Ranking minibinder variants against nicotinamide/nicotinic acid mononucleotide adenylyltransferase 3

The target is nicotinamide/nicotinic acid mononucleotide adenylyltransferase 3.

Target sequence: MMVTRRVPLVLLACGSFNPITNQHMRLFELARDHLHATGQYQVMGGIVSPVSDGYGKQGLALAKHRNAMAKLALGTSSWVTVDEWESQQPDWTETVETMRYHSERILKELGTHRDPNGNTPPLSSVIREH

Starting binder sequence: GRIYLEPPEIIIYRDRDSGEEKRLALFALVTEDDDGDQFLVVSLLDLDNDPDAADPVRRLRESELARQ

Co-folded model of the target and the binder:
């Protein structure tokens, strides 16, 4: 390996997930393989982020059902989880807003969890524990 | 900490169901901690298969944000 340190990242997929499909899950694997092949990045986890009910799309099942179906579909995944922050917003949020939310959440969690030995929690645990 | 958005990267993949080549867009939001160490949140948009990625309202809002 030419690089001894990779930049950590989390994958995010915002969408209706009405319901989540195998194609959605394959895209997480595809992106991870692509990024790892560069040697520059380490994918620490993936986030399925369903849109709120306020999105206004015809035929959109309620977020509680879409979230439940996504959790069942991902139940055996070791690295992709469902996050409900976006679906809990009163109005539709732009994907950039959801990206900013997770960036700030992760930054805050890393900054507040340094232990007495100077260690921080693993980024993967911060991403998944939300 | 500092947070900023990078221009998207497009990768080509073969759709298992159709056999056709499709486009997956990767949008990276770069986050730097106080020590200058970086981590990314990378959004996935399936440009050719995901109707939400093609939603006109979403595209318009993204264009307006880029102008700021």
């Amino acid at each position: 390996m030419m690089v001894t340190r990779r930049v950590p990242l989390v994958l995010l997929a915002c969408g209706s997930f009405n319901p989540i499909t195998n194609q959605h899950m394959r895209l997480f694997e595809l992106a991870r393989d692509h990024l790892h092949a560069t040697g520059q990045y380490q994918v620490m986890g993936g986030i399925v982020s369903p849109v709120s009910d306020g999105y206004g799309k015809q035929g959109l099942a309620l977020a509680k059902h879409r979230n439940a179906m996504a959790k069942l579909a991902l139940g055996t995944s070791s690295w992709v989880t469902v996050d409900e922050w976006e679906s809990q917003q009163p109005d539709w949020t732009e994907t950039v807003e959801t990206m900013r939310y997770h960036s700030e959440r992760i930054l805050k969690e890393l900054g507040t969890h340094r232990d007495p030995n100077g260690n921080t929690p693993p980024l993967s645990s911060v991403i998944r524990e939300h | 900490g500092r947070i900023y958005l990078e221009p998207p990267e497009i990768i080509i993949y073969r759709d298992r169901d159709s056999g056709e080549e499709k486009r997956l867009a990767l949008f990276a939001l770069v986050t730097e901690d106080d020590d200058g160490d970086q981590f990314l949140v990378v959004s996935l948009l399936d440009l050719d298969n995901d109707p939400d990625a093609a939603d006109p309202v979403r595209r318009l809002r993204e264009s307006e944000l880029a102008r700021q």

All structures and effects on binding here are computed, so they are plausible estimates rather than measurements.

The first step mutates phenylalanine 39 to tyrosine, on the binder's fourth strand, and predicted affinity stays about the same. Both rings rest against the target's Pro8, Ser103 and Leu107. Tyrosine adds a hydrogen bond to the backbone of Ser103 but gives up target Ile106 and Leu110, so a polar gain may offset a hydrophobic loss. The starting design remains the incumbent, the best so far, on which each new mutation is made and against which it is judged.

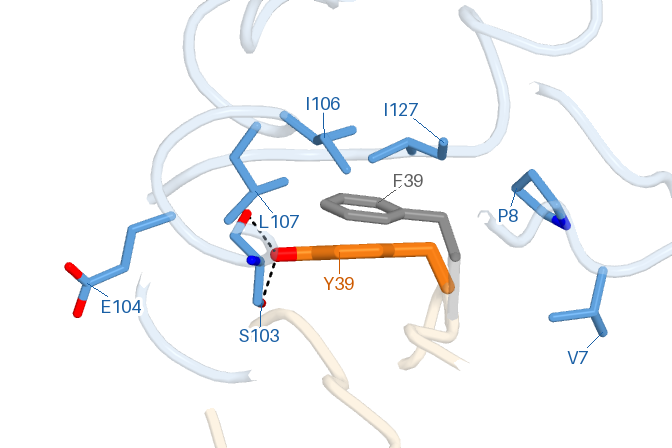
Phenylalanine 39 to tyrosine, with the old side chain in gray, the new one in orange and target residues, including Pro8, Ser103 and Leu107, in blue. These views use one predicted model apiece and draw its polar contacts as dashes; the description keeps to bonds found in a majority of the models.

Changing threonine 31 to tyrosine, on the binder's third strand, is expected to enhance affinity. Threonine hydrogen-bonds to target Ser103 and touches Leu107. Tyrosine loses that bond but reaches both Leu107 and Leu123, two helical leucines of the target. Covering them with a broad ring is probably worth more than the polar contact. This variant becomes the incumbent.

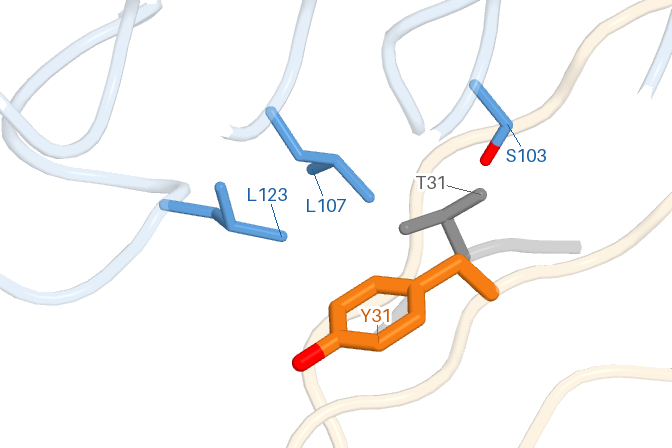
Threonine 31 to tyrosine, beside target Ser103, Leu107 and Leu123.

With proline 56 to arginine, in the binder's helix, the modelled interaction gets stronger. Proline only grazes target Thr95, whereas arginine hydrogen-bonds to it and lies against Cys14. Nearby, binder Arg59 gains a salt bridge to target Glu94, and binder Asp52 a hydrogen bond to target Tyr55. Proline lacks the backbone NH that helices use for hydrogen bonding, so the benefit may come from a better seated helix as well as a longer side chain. The incumbent now carries Tyr31 and Arg56.

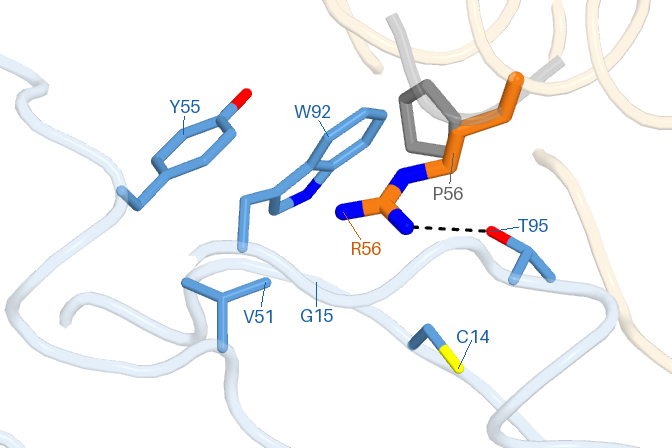
Proline 56 to arginine, with target Cys14, Tyr55, Trp92 and Thr95.

The next step trims leucine 40 to alanine, on the fourth strand, and performs on a par with the incumbent in silico. Side-chain contacts with target Leu9 and Tyr41 disappear, but the backbone hydrogen bonds to target Pro8 and Val10 persist. This pairing of binder strand with target strand seems to matter more here than the side chain. Leu40 is kept.

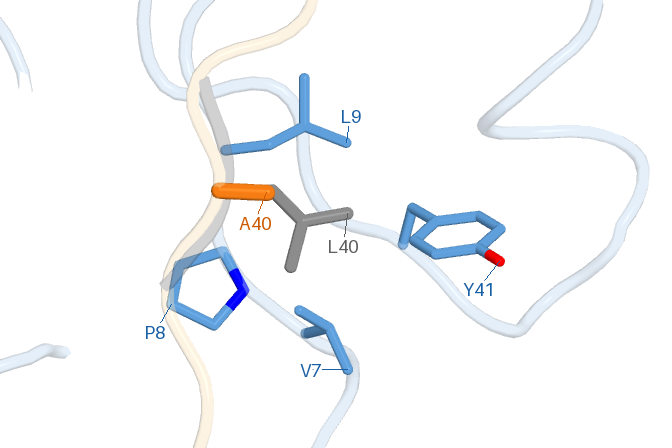
Leucine 40 to alanine, near target Val7, Pro8, Leu9 and Tyr41.

On the same strand, serine 43 to methionine leaves expected affinity essentially unchanged. Serine touches only target Met99, while the long, flexible methionine also reaches Leu12, Ala13, Cys14 and Thr95. The contacts do not explain why this extra packing brings no benefit, and the mutation is set aside.

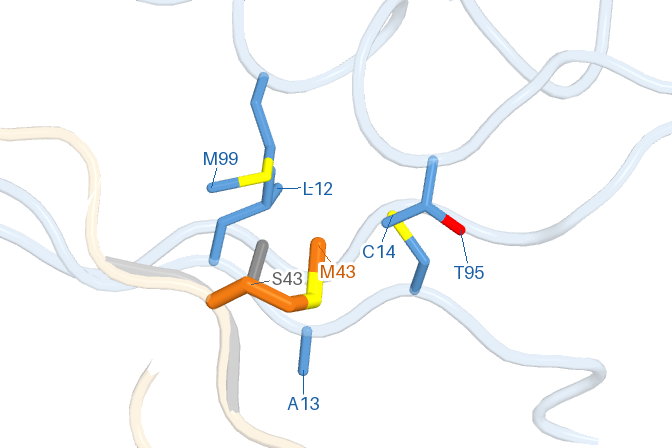
Serine 43 to methionine, among target Leu12, Ala13, Cys14, Thr95 and Met99.

Back on the third strand, tyrosine 31 to tryptophan gives a modelled interaction of similar strength. Either ring covers target Leu107 and Leu123, although with tryptophan the binder's Asp33 and Asp37 lose their contacts with Leu123. Tyrosine apparently already supplies the aromatic surface this patch can use, and it stays.

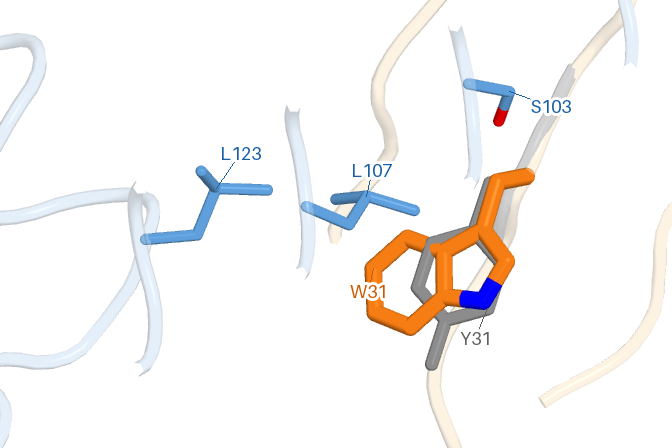
Tyrosine 31 to tryptophan, beside target Ser103, Leu107 and Leu123.

Mutating serine 43 to alanine, on the fourth strand, is neutral in silico. Alanine meets target Met99 just as serine does, which suggests that the hydroxyl contributes little. With methionine also tolerated, the position looks fairly indifferent to size. The incumbent keeps its serine.

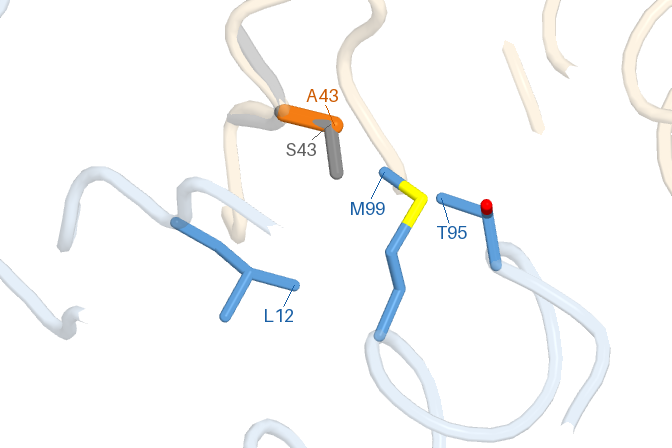
Serine 43 to alanine, near target Leu12, Thr95 and Met99.

Further along that strand, leucine 45 to asparagine is expected to make little difference to affinity and is not adopted. Neither residue has a lasting contact with the target, which probably explains why a polar amide can replace a hydrocarbon. Binder Arg56 shifts its hydrogen bond from target Thr95 to the backbone of Cys14, but stays in touch with both.

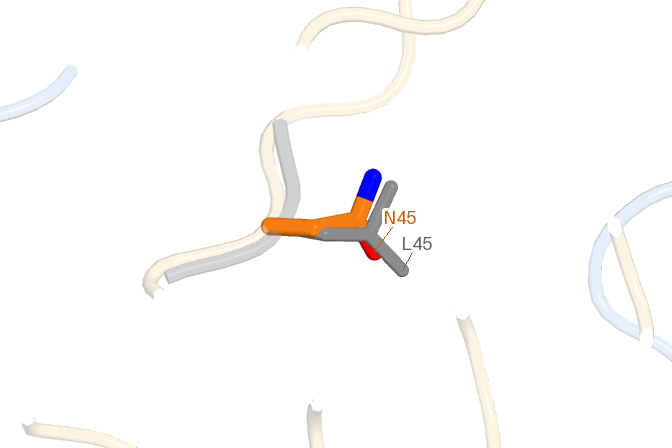
Leucine 45 to asparagine, with no target residue near enough to be drawn.

The variant with leucine 24 to tyrosine, on the third strand, is expected to be a much weaker binder. Leucine sits against Leu27 on a target helix, and tyrosine extends to Ala31 as well. Although some contacts form elsewhere, binder Glu9 loses its hydrogen bond and packing with target His34, and binder Tyr13 comes off target Leu27. The bulky ring plausibly crowds the binder's second strand away from this helix. Leu24 is retained.

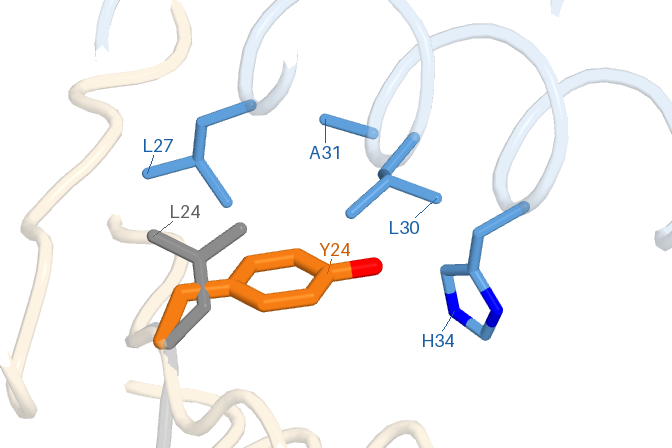
Leucine 24 to tyrosine, with target Leu27, Leu30, Ala31 and His34.

In a binder loop, arginine 16 to aspartate leaves the modelled interaction about as strong as before. Arginine places a positive charge beside target Arg26, and aspartate turns that pairing into a salt bridge. The contacts alone would suggest a gain, but water may screen charges on a flexible loop. The incumbent stands.

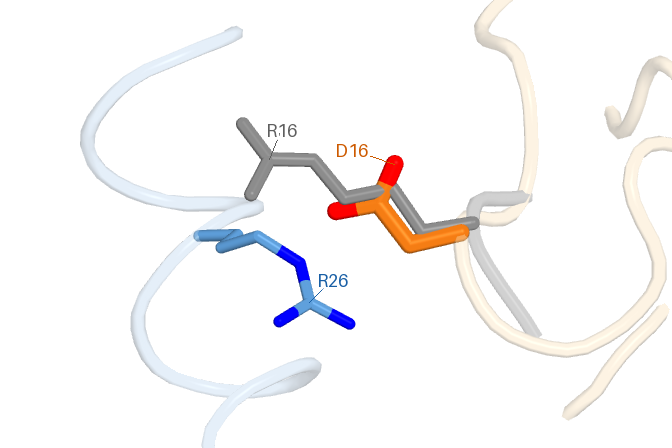
Arginine 16 to aspartate, next to target Arg26.

The following step, phenylalanine 27 to aspartate on the third strand, underperforms in silico. Both residues merely brush target Met99, so the cause is probably indirect. Binder Leu5 loses its contact with Met99, and binder Arg67 ends up against the like-charged target Arg100. The ring may support the binder's own packing in a way that a short, charged side chain cannot. Phe27 stays.

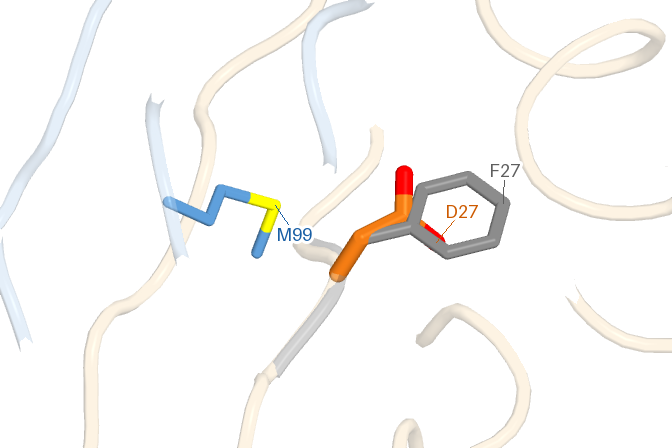
Phenylalanine 27 to aspartate, near target Met99.

On the second strand, tyrosine 13 to serine is expected to reduce affinity. Tyrosine spans target Leu27 and Leu30, while serine reaches only Leu30. Binder Glu9 also stops packing against target His34, and at target Arg26 a salt bridge from binder Asp15 replaces the contact from binder Arg16. The likely cost is poorer coverage of the helix's hydrophobic face, and the mutation is dropped.

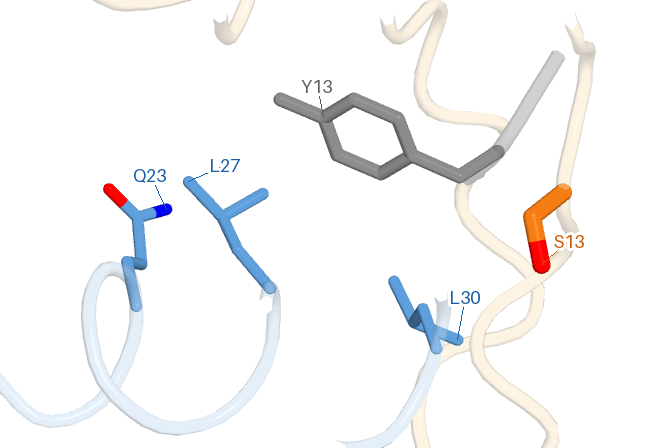
Tyrosine 13 to serine, with target Gln23, Leu27 and Leu30.

Lengthening aspartate 37 to glutamate, on the fourth strand, has no clear effect on predicted affinity. Aspartate touches target Leu123 and hydrogen-bonds to Ser124. Glutamate instead forms a salt bridge with target Arg5, while binder Tyr31 and Asp33 let go of Leu123. This looks like an even trade, and Asp37 remains.

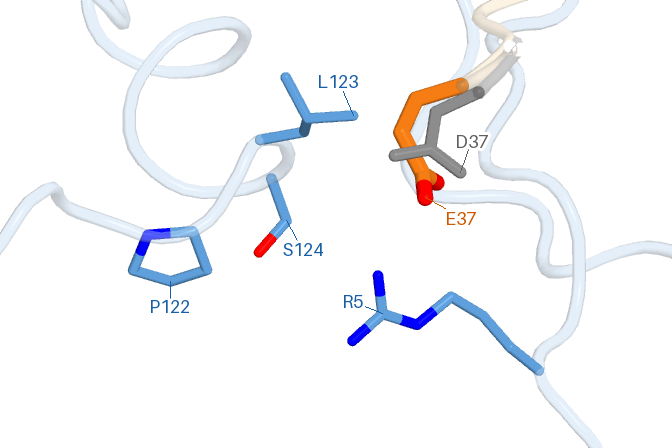
Aspartate 37 to glutamate, among target Arg5, Pro122, Leu123 and Ser124.

With alanine 28 to isoleucine, on the third strand, the design roughly matches the incumbent in silico and does not replace it. Either residue has only marginal contact with target Met99, so the added bulk presumably has little to act on. New contacts from binder Leu26 to target Leu35 and from binder Leu40 to target Val7 bring no evident advantage.

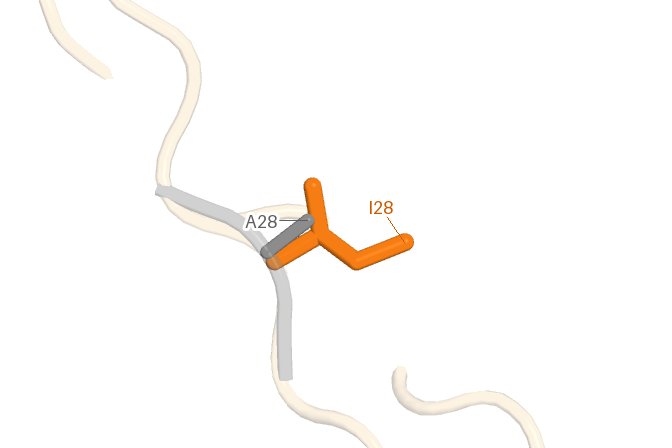
Alanine 28 to isoleucine, with no target residue close enough to appear.

Shortening leucine 44 to valine, on the fourth strand, holds expected affinity about level. Leucine reaches Phe28 and Ala31 on the target helix, whereas valine settles against Leu11 on the target strand. Both keep the backbone hydrogen bonding to target Leu12, and valine's preference for strands may help make up for its shorter reach. Leu44 is kept.

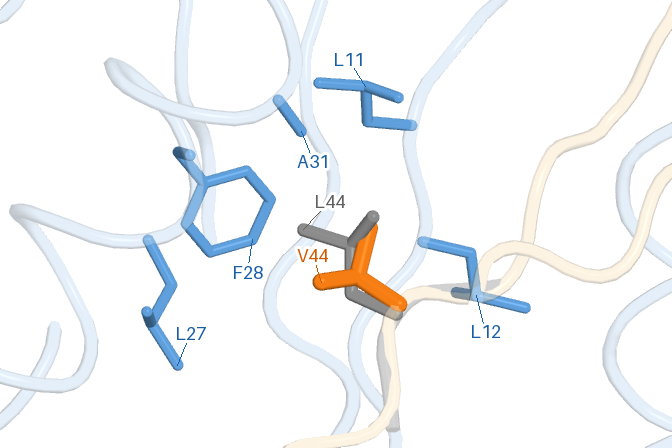
Leucine 44 to valine, near target Leu11, Leu12, Phe28 and Ala31.

On that strand again, leucine 40 to methionine is predicted to bind about as well as the incumbent, which stays in place. Methionine preserves the backbone bonds to target Pro8 and Val10 and the packing with Leu9 and Tyr41, and adds Val7. As with alanine, the result suggests that the backbone does most of the work here.

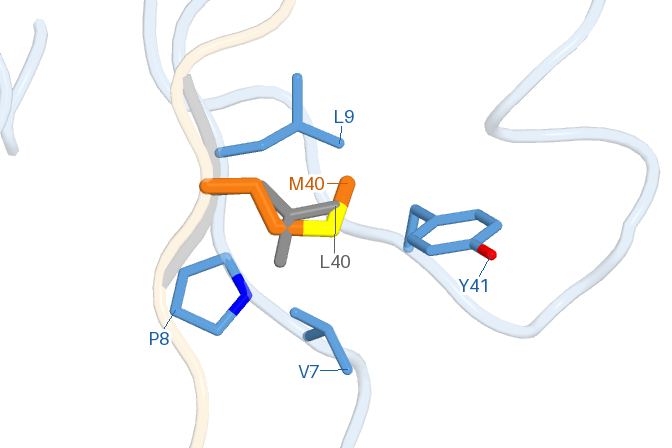
Leucine 40 to methionine, beside target Val7, Pro8, Leu9 and Tyr41.

The best design overall combines threonine 31 to tyrosine with proline 56 to arginine. Its interface is predicted with confidence, and it is expected to be a much stronger binder than the starting design.

Final binder sequence: GRIYLEPPEIIIYRDRDSGEEKRLALFALVYEDDDGDQFLVVSLLDLDNDPDAADRVRRLRESELARQ

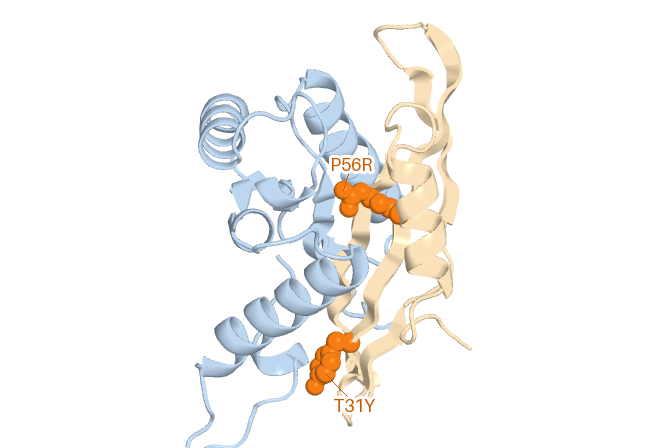
The whole final complex, with the target in pale blue, the binder in pale orange and the side chains that differ from the start as orange spheres.

The predictions favor a binder whose fourth strand pairs, through the backbone of residues 40, 42 and 44, with the target's Pro8, Val10 and Leu12. Alongside these, an aromatic ring at binder position 39 and the valine at 41 meet a largely hydrophobic surface. The models also favor an aromatic residue at 31, either tyrosine or tryptophan, over target Leu107 and Leu123, and arginine rather than proline at 56, within reach of target Cys14 and Thr95. Against the target helix bearing Leu27 and Leu30, they prefer leucine at binder position 24 and a large side chain such as tyrosine at 13.

The changes to avoid, by these predictions, are above all a bulky tyrosine at 24, and also a small serine at 13 or a charged aspartate in place of binder Phe27. Extra packing at 40 or 43 and new salt bridges at 16 or 37 are tolerated, but are not expected to enhance affinity.